Q: The target is a DUF1540 domain-containing protein from Eubacteriales, possibly a single domain of it, with this sequence: MANTNLKCSAHNCGYNNSGDCYAGGINVDGKNATTTSSTVCSSFIDKANGEFTNTSSSENCVCTENIKCEAYNCKYNENESCNADQVKINANNASCETFCSK

The starting nanobody, numbered sequentially along its chain, is: QVQLQESGGGLVQAGESLRLSCAASGGTSSLNAMGWFRQAPGKEREFVASIILKVGLTYAMDFVKGRFTISRDNSKNTLYLQMNSLKPEDTAVYYCAARTNYYPPNYPENYDYWGQGTQVTVSS

A model of the two together, with the target as the first chain:
């Protein structure tokens, strides 16, 4: 179906280009999270902290297969992998909006 | 096991250029990113620049803005750091590093593999 199944609204992240992530993969923290707000993309880097190049030609943006998820209370978490069809990382806090408590 | 070997360091005058190379060998297919750090005498090792190997996205610190460019060979076995307009404060041992994880590139503890370093000395 779609091969861009991870979207990120944290446009202040240096890896974000138009809602797609170019970090190669992401780590989502939140070992004790019971809500989205207690999760966080720990791969986040504020683009104000340095210079990031543009990589607009890439088909190699991060997909759900490239997520390492430590939010063990999420129903989509299987052995630190994410089996959700779509994942969205929100603005400002870079939290996982797709998080759903078991 | 990944092995990293830097080369290209030396003594240069302020305003000159150097190109550092880092040859990577071993099980390099598992790497997510590579980068450069530097360490001046009596200072902590500091992050300079990194590249995400799969996509070629680079990140560099502001103190080298417009002067240093990180790049790689398309085979992905050799990492480069092109250093232009060198200043005496760029004097340091430069280290190549590689990581398999998805943590931020600017912390040395996030890197799994390190080279032995190459000395860069910039005289005024």
């Amino acid at each position: 179906m779609a091969n861009t199944n991870l979207k990120c609204s944290a446009h202040n992240c240096g890896y974000n280009n138009s809602g797609d992530c170019y970090a190669g993969g992401i780590n989502v923290d939140g070992k004790n999270a019971t809500t989205t707000s207690s999760t966080v993309c720990s791969s986040f880097i504020d683009k104000a902290n340095g210079e990031f190049t543009n990589t607009s030609s890439s088909e190699n943006c991060v997909c759900t297969e490239n997520i390492k998820c430590e939010a063990y209370n999420c129903k989509y978490n299987e052995n630190e992998s994410c089996n959700a069809d779509q994942v969205k990382i929100n603005a400002n806090n870079a939290s996982c909006e797709t998080f759903c408590s078991k | 096991q990944v092995q990293l070997q830097e080369s290209g360091g030396g003594l240069v005058q302020a305003g000159e250029s150097l190109r550092l190379s880092c040859a990577a060998s071993g099980g390099t297919s598992s790497l997510n990113a590579m980068g450069w750090f530097r360490q001046a005498p009596g200072k902590e090792r500091e992050f300079v620049a990194s590249i995400i190997l799969k996509v070629g996205l680079t990140y560099a610190m502001d103190f080298v803005k417009g002067r240093f460019t990180i790049s790689r060979d398309n085979s992905k076995n050799t990492l480069y750091l092109q250093m232009n307009s060198l200043k005496p404060e760029d004097t340091a041992v430069y280290y190549c590093a590689a990581r398999t994880n998805y943590y931020p590139p600017n912390y040395p503890e996030n890197y799994d593999y390190w080279g032995q370093g190459t000395q860069v000395t910039v005289s005024s």

A: Every structure and binding effect here is a computational prediction, with no experimental measurement behind it.

Q: The first candidate changes the nanobody's Y to N at position 102, in CDR3. How does it compare with the starting design as the reference?

A: It is predicted to weaken binding. Like the tyrosine, the asparagine rests against the target's G25 and I26 and makes a backbone hydrogen bond to target S43. The partners are unchanged, so they do not explain the loss, though a small polar amide probably covers this surface less well than an aromatic ring. The reference keeps Y102.

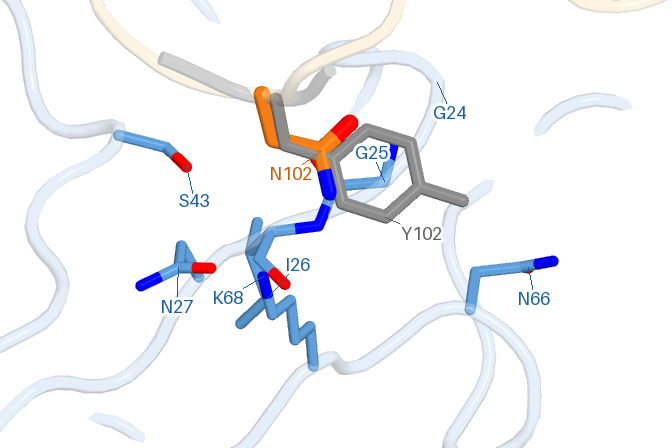
Y to N at position 102 near target G25, I26 and S43, with the old side chain in gray, the new one in orange and target residues in blue. Each close-up shows one of several predicted models, with close polar atoms joined by dashes; the text follows the consensus of the predictions, so the two can differ.

Q: What about its neighbor, with Y to K at position 103?

A: Predicted affinity is essentially unchanged. The tyrosine lies against target N27, while the lysine finds no lasting partner on the target. That contact appears to contribute little, and with nothing gained the edit is not kept.

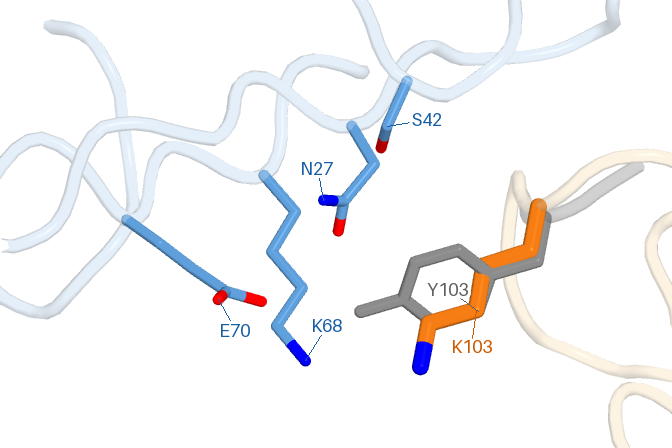
Y to K at position 103, with target N27, S42, K68 and E70.

Q: In CDR1, what does N to A at position 32 do?

A: The calculation disfavors it. The asparagine hydrogen-bonds to the backbone of target A23, whereas alanine has no polar side chain and makes no stable contact. The nanobody's Y102 gains a backbone hydrogen bond to target N27, but that apparently does not compensate. N32 stays.

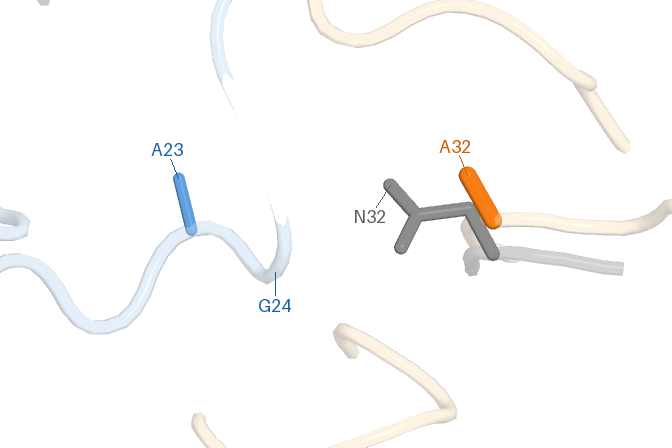
N to A at position 32, beside target A23 and G24.

Q: Back in CDR3, how does P to I at position 105 fare?

A: By the model, it is about as likely to bind as the reference. Proline and isoleucine both sit against target I45, which suggests that either modest nonpolar side chain can serve this hydrophobic spot. The proline is retained.

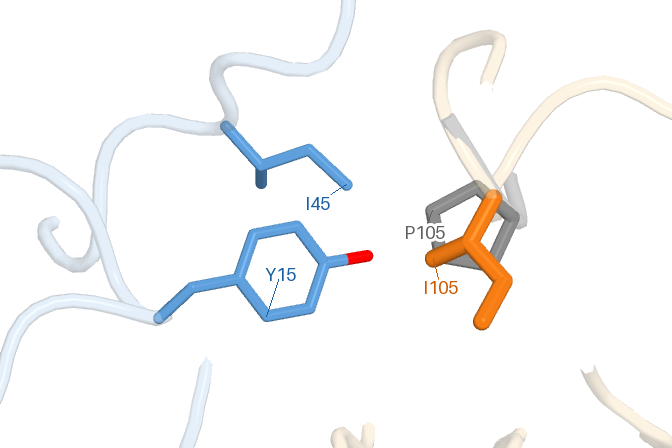
P to I at position 105, with target Y15 and I45.

Q: And P to G at position 104?

A: Predicted affinity decreases sharply. The proline contacts target I45, but with glycine the model cannot place the nanobody reliably, so there are no new contacts to interpret. Removing the side chain and freeing the backbone may leave the loop poorly supported. The reference is unchanged.

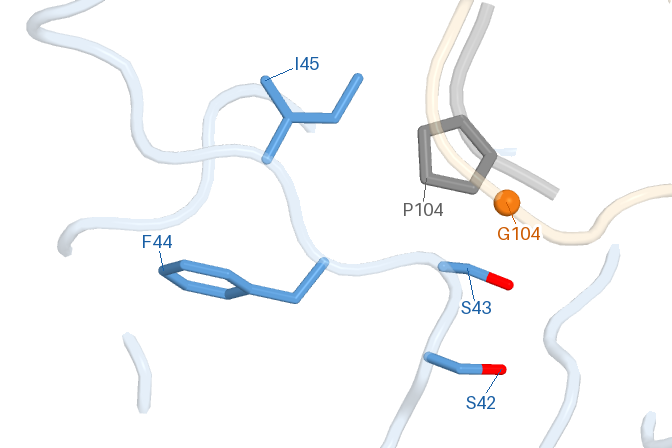
P to G at position 104, laid onto the earlier design's pose, with target S42, S43, F44 and I45.

Q: What happens with P to Y at position 105?

A: This candidate is much less likely to bind, by the model. The tyrosine keeps proline's contact with target I45 and adds both packing and a backbone hydrogen bond with target Y15. Around it, though, the interface shifts: the nanobody's I52 loses target A23, L57 trades target Y15 for Y22, Y59 trades target I45 for Y15, and M61 meets target N49.

Since isoleucine is tolerated here, the likely problem is a bulky ring disturbing the way CDR2 sits. The edit is dropped.

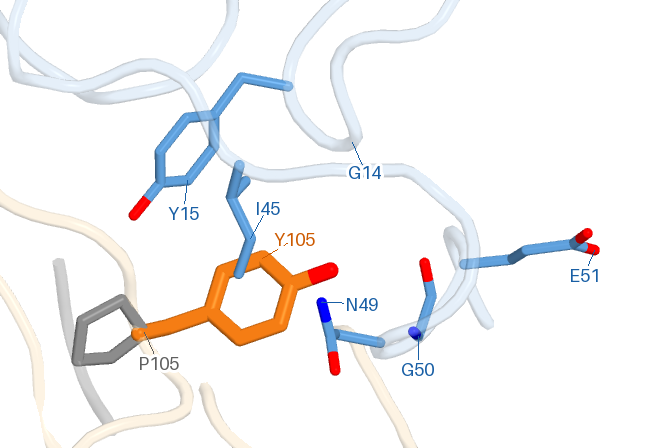
P to Y at position 105, with target residues including Y15 and I45.

Q: In CDR2 itself, what is the effect of I to N at position 52?

A: It is predicted to weaken binding greatly. The isoleucine nestles against the ring of target Y15 and the small A23, and the asparagine version yields no trustworthy bound structure. A plausible reading is that a polar amide is costly to bury against this nonpolar patch. I52 remains.

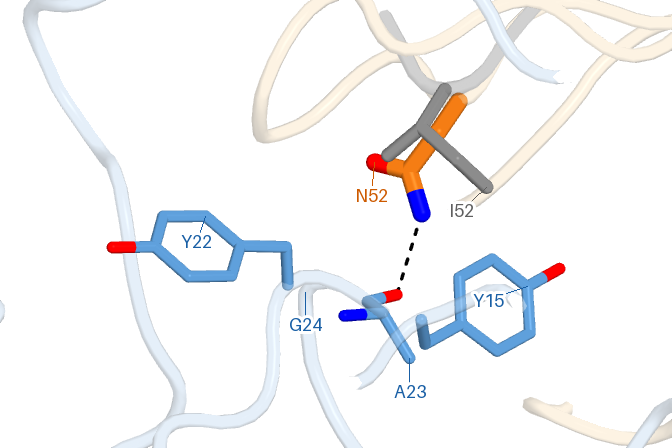
I to N at position 52, with target Y15, Y22, A23 and G24.

Q: How does Y to H at position 103 compare?

A: The calculation has no real preference. Histidine rests on target N27 as tyrosine does. Together with the lysine result, this points to a tolerant position, and the reference keeps its tyrosine.

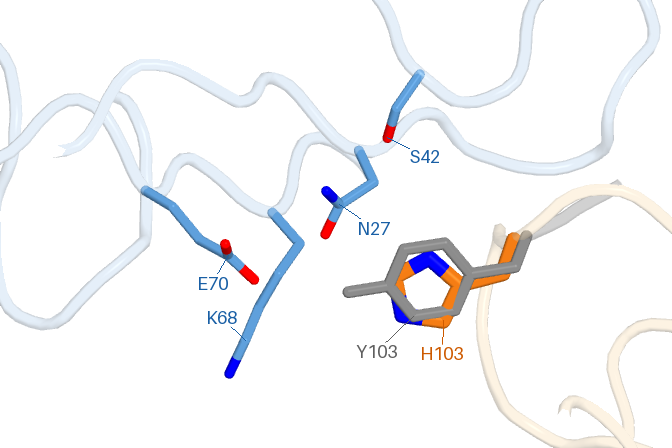
Y to H at position 103, with target N27, S42, K68 and E70.

Q: What about V to A at position 55, in CDR2?

A: Predicted affinity increases. The valine touches target Y22 and N60 and makes a backbone hydrogen bond to target T55. Alanine keeps the Y22 contact and the hydrogen bond while giving up N60. A lost contact does not by itself explain a gain, but the smaller side chain may let the loop settle more comfortably. This candidate, with A55, becomes the reference.

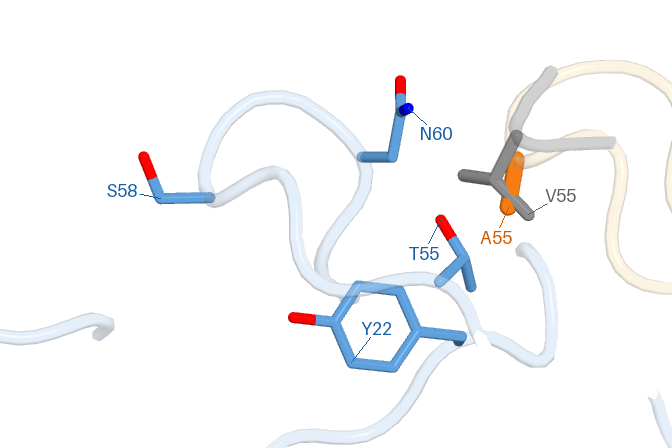
V to A at position 55, with target Y22, T55, S58 and N60.

Q: On that reference, what does N to V at position 32 do?

A: It leaves predicted binding about where it was. Valine gives up the hydrogen bond to the backbone of target A23 and only grazes that residue, while the nanobody's Y102 picks up packing against target N27. The hydrogen bond therefore seems replaceable, and valine may fill space that alanine leaves empty. N32 is kept.

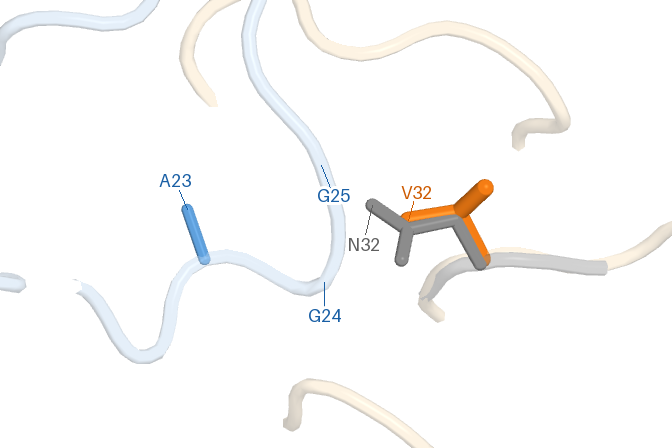
N to V at position 32, with target A23, G24 and G25.

Q: And G to P at position 56, in CDR2?

A: This edit is disfavored by the calculation. The glycine only brushes target T53, and proline makes similarly faint contact with target T53, N54 and T55. Meanwhile the nanobody's K54 loses its packing against target N60. Proline's restricted backbone may bend the loop unfavorably, so glycine stays.

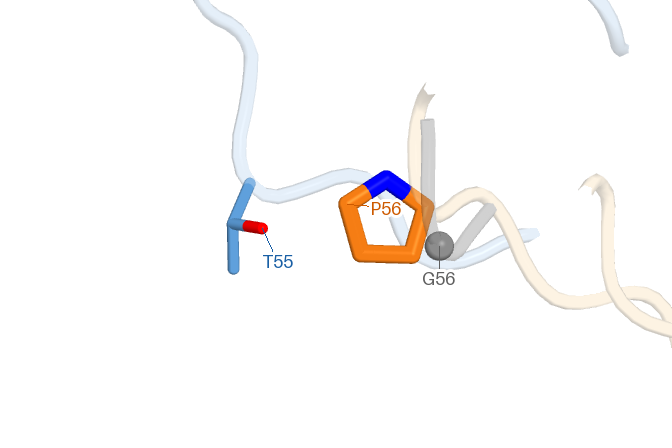
G to P at position 56, next to target T55.

Q: How does A to P at position 55 turn out?

A: By the model, it is less likely to bind. Proline keeps alanine's contact with target Y22 and also presses against target T55 and N60, but the backbone hydrogen bond to T55 disappears. That fits proline's lack of a backbone NH to donate. The nanobody's N32 also loses its hydrogen bond to target A23, and the edit is not carried forward.

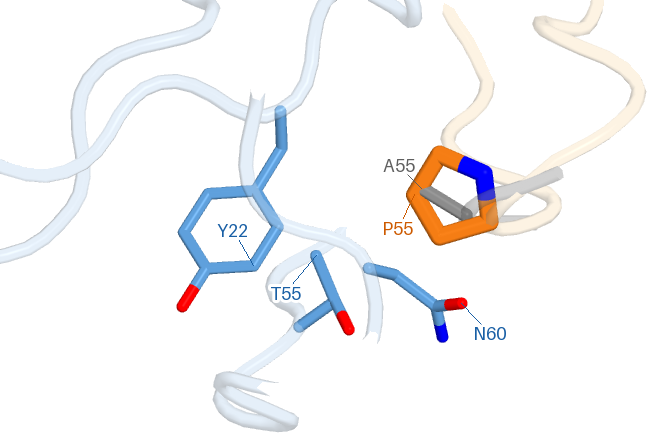
A to P at position 55, with target Y22, T55 and N60.

Q: What about P to K at position 104?

A: The edit is predicted to strengthen binding. In the current reference the proline lies against target S43. Lysine instead hydrogen-bonds to the backbone of target F44, and the neighboring nanobody residue Y103 gains a hydrogen bond to target E70.

These polar contacts plausibly account for the gain. Proline's rigidity is apparently dispensable if its replacement finds a partner, which glycine may be unable to do. The reference now carries both A55 and K104.

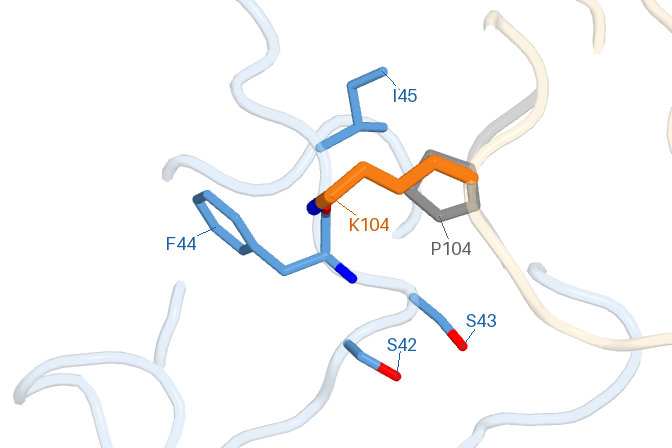
P to K at position 104, with target S42, S43, F44 and I45.

Q: What follows from Y to G at position 102?

A: Predicted affinity decreases steeply. In this reference the tyrosine spreads across target G25, I26, N27, N66 and K68. Glycine loses all that packing and retains only the backbone hydrogen bond to target S43. The nanobody's K104 also loses its bond to target F44, although N32 gains contact with target G24.

As with asparagine, the backbone bond survives while the prediction worsens, suggesting that the ring itself matters. Y102 stays.

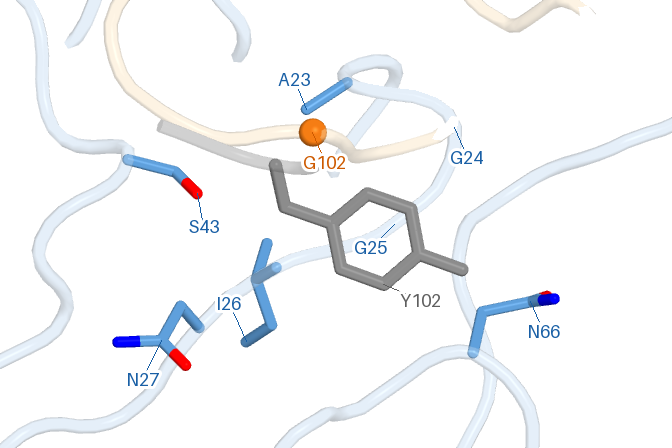
Y to G at position 102, with target residues including G25, I26, N27, S43 and N66.

Q: How does A to I at position 55 fare?

A: The calculation strongly disfavors it. Here the alanine contacts target Y22 and makes its backbone hydrogen bond to target S56. Isoleucine touches Y22 and N60 but loses that bond. Elsewhere the nanobody's T58 gains packing with target T53, and Y102 with target G24.

Valine, proline and isoleucine all reach target N60 and all fare worse than alanine, so extra bulk here seems to crowd the loop. A55 is retained.

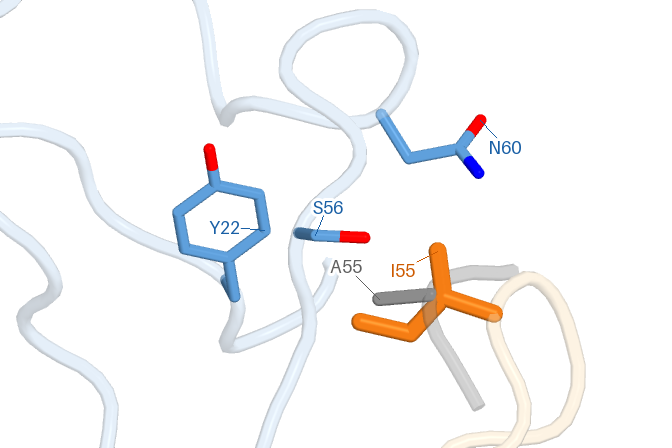
A to I at position 55, with target Y22, S56 and N60.

Q: What does Y to D at position 59, in CDR2, do?

A: It makes the nanobody far less likely to bind, by the model. The tyrosine covers target I45, G50 and F52, and with aspartate no dependable binding arrangement emerges. A short, negatively charged side chain is probably a poor match for this largely hydrophobic surface. The reference keeps Y59.

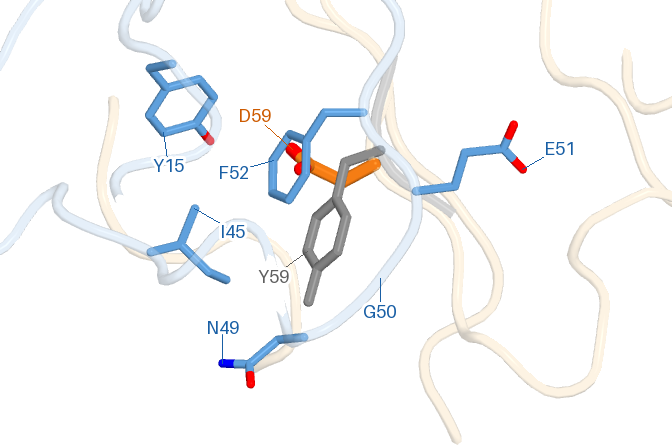
Y to D at position 59, laid onto the earlier design's pose, with target residues including I45, G50 and F52.

Q: And K to W at position 104?

A: A large weakening of binding is predicted. The lysine hydrogen-bonds to the backbone of target F44, while the tryptophan version cannot be positioned with confidence. The broad, rigid indole may not fit a site that accepts compact proline or slender, flexible lysine. K104 remains.

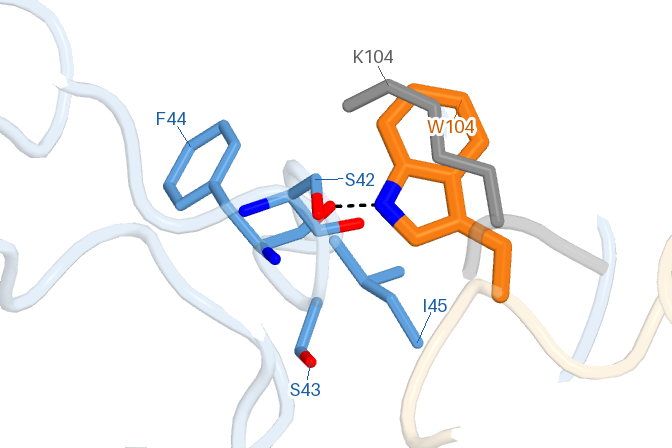
K to W at position 104, with target S42, S43, F44 and I45.

Q: What about L to F at position 57, in CDR2?

A: Predicted affinity decreases. Leucine sits against target Y15 and N54. Phenylalanine keeps both and also reaches target G14, Y22, F52 and T53. The added contacts do not explain the decline, though the larger ring may be wedged into a space better suited to leucine. The edit is not kept.

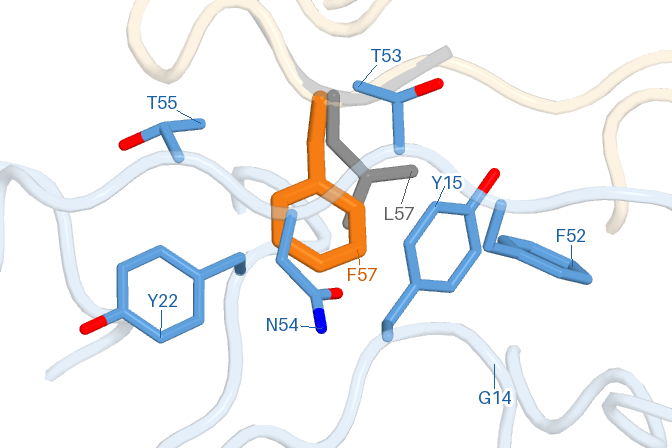
L to F at position 57, with target residues including G14, Y15, Y22, F52, T53 and N54.

Q: Which design is best overall?

A: It is the reference carrying V to A at position 55 and P to K at position 104. The calculation favors it by a wide margin over the starting design, and its interface is modelled with confidence. Its sequence is: QVQLQESGGGLVQAGESLRLSCAASGGTSSLNAMGWFRQAPGKEREFVASIILKAGLTYAMDFVKGRFTISRDNSKNTLYLQMNSLKPEDTAVYYCAARTNYYKPNYPENYDYWGQGTQVTVSS

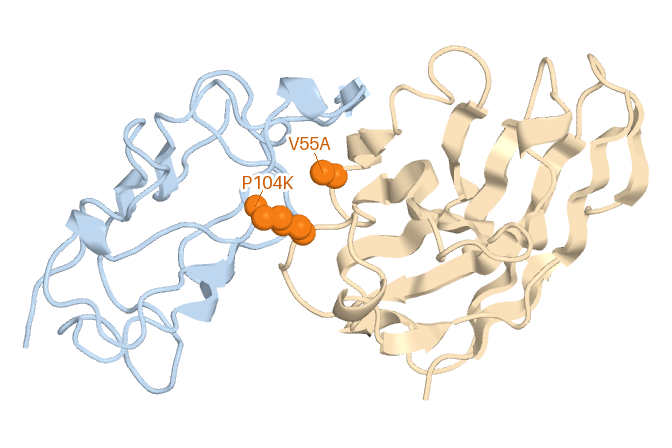
The whole final complex, with the target in pale blue, the nanobody in pale orange and the side chains that differ from the start as orange spheres.

Q: What does this target want from a binder?

A: The predictions favor well-fitted hydrophobic contacts through CDR2: isoleucine at position 52 against target Y15 and A23, leucine at 57 against target Y15 and N54, and tyrosine at 59 over target I45, G50 and F52. Position 55 does best with a small alanine beside target Y22. The nanobody's T58 and A60 also pair backbone to backbone with target T53 and E51, though no edit tests those bonds.

In CDR3, the predictions favor tyrosine at 102 across the target's G25 to N27 stretch, lysine at 104 bonding to the backbone of target F44, and a modest nonpolar residue at 105 against target I45. Position 103 is tolerant in the starting design, and position 32 in CDR1 accepts asparagine or valine better than alanine.

They disfavor the polar or charged replacements tried at 52 and 59, a smaller side chain at 102, glycine at 104, and proline at 55 or 56. They also disfavor oversized residues at 55, 57, 104 and 105, even where the larger side chain touches more of the target.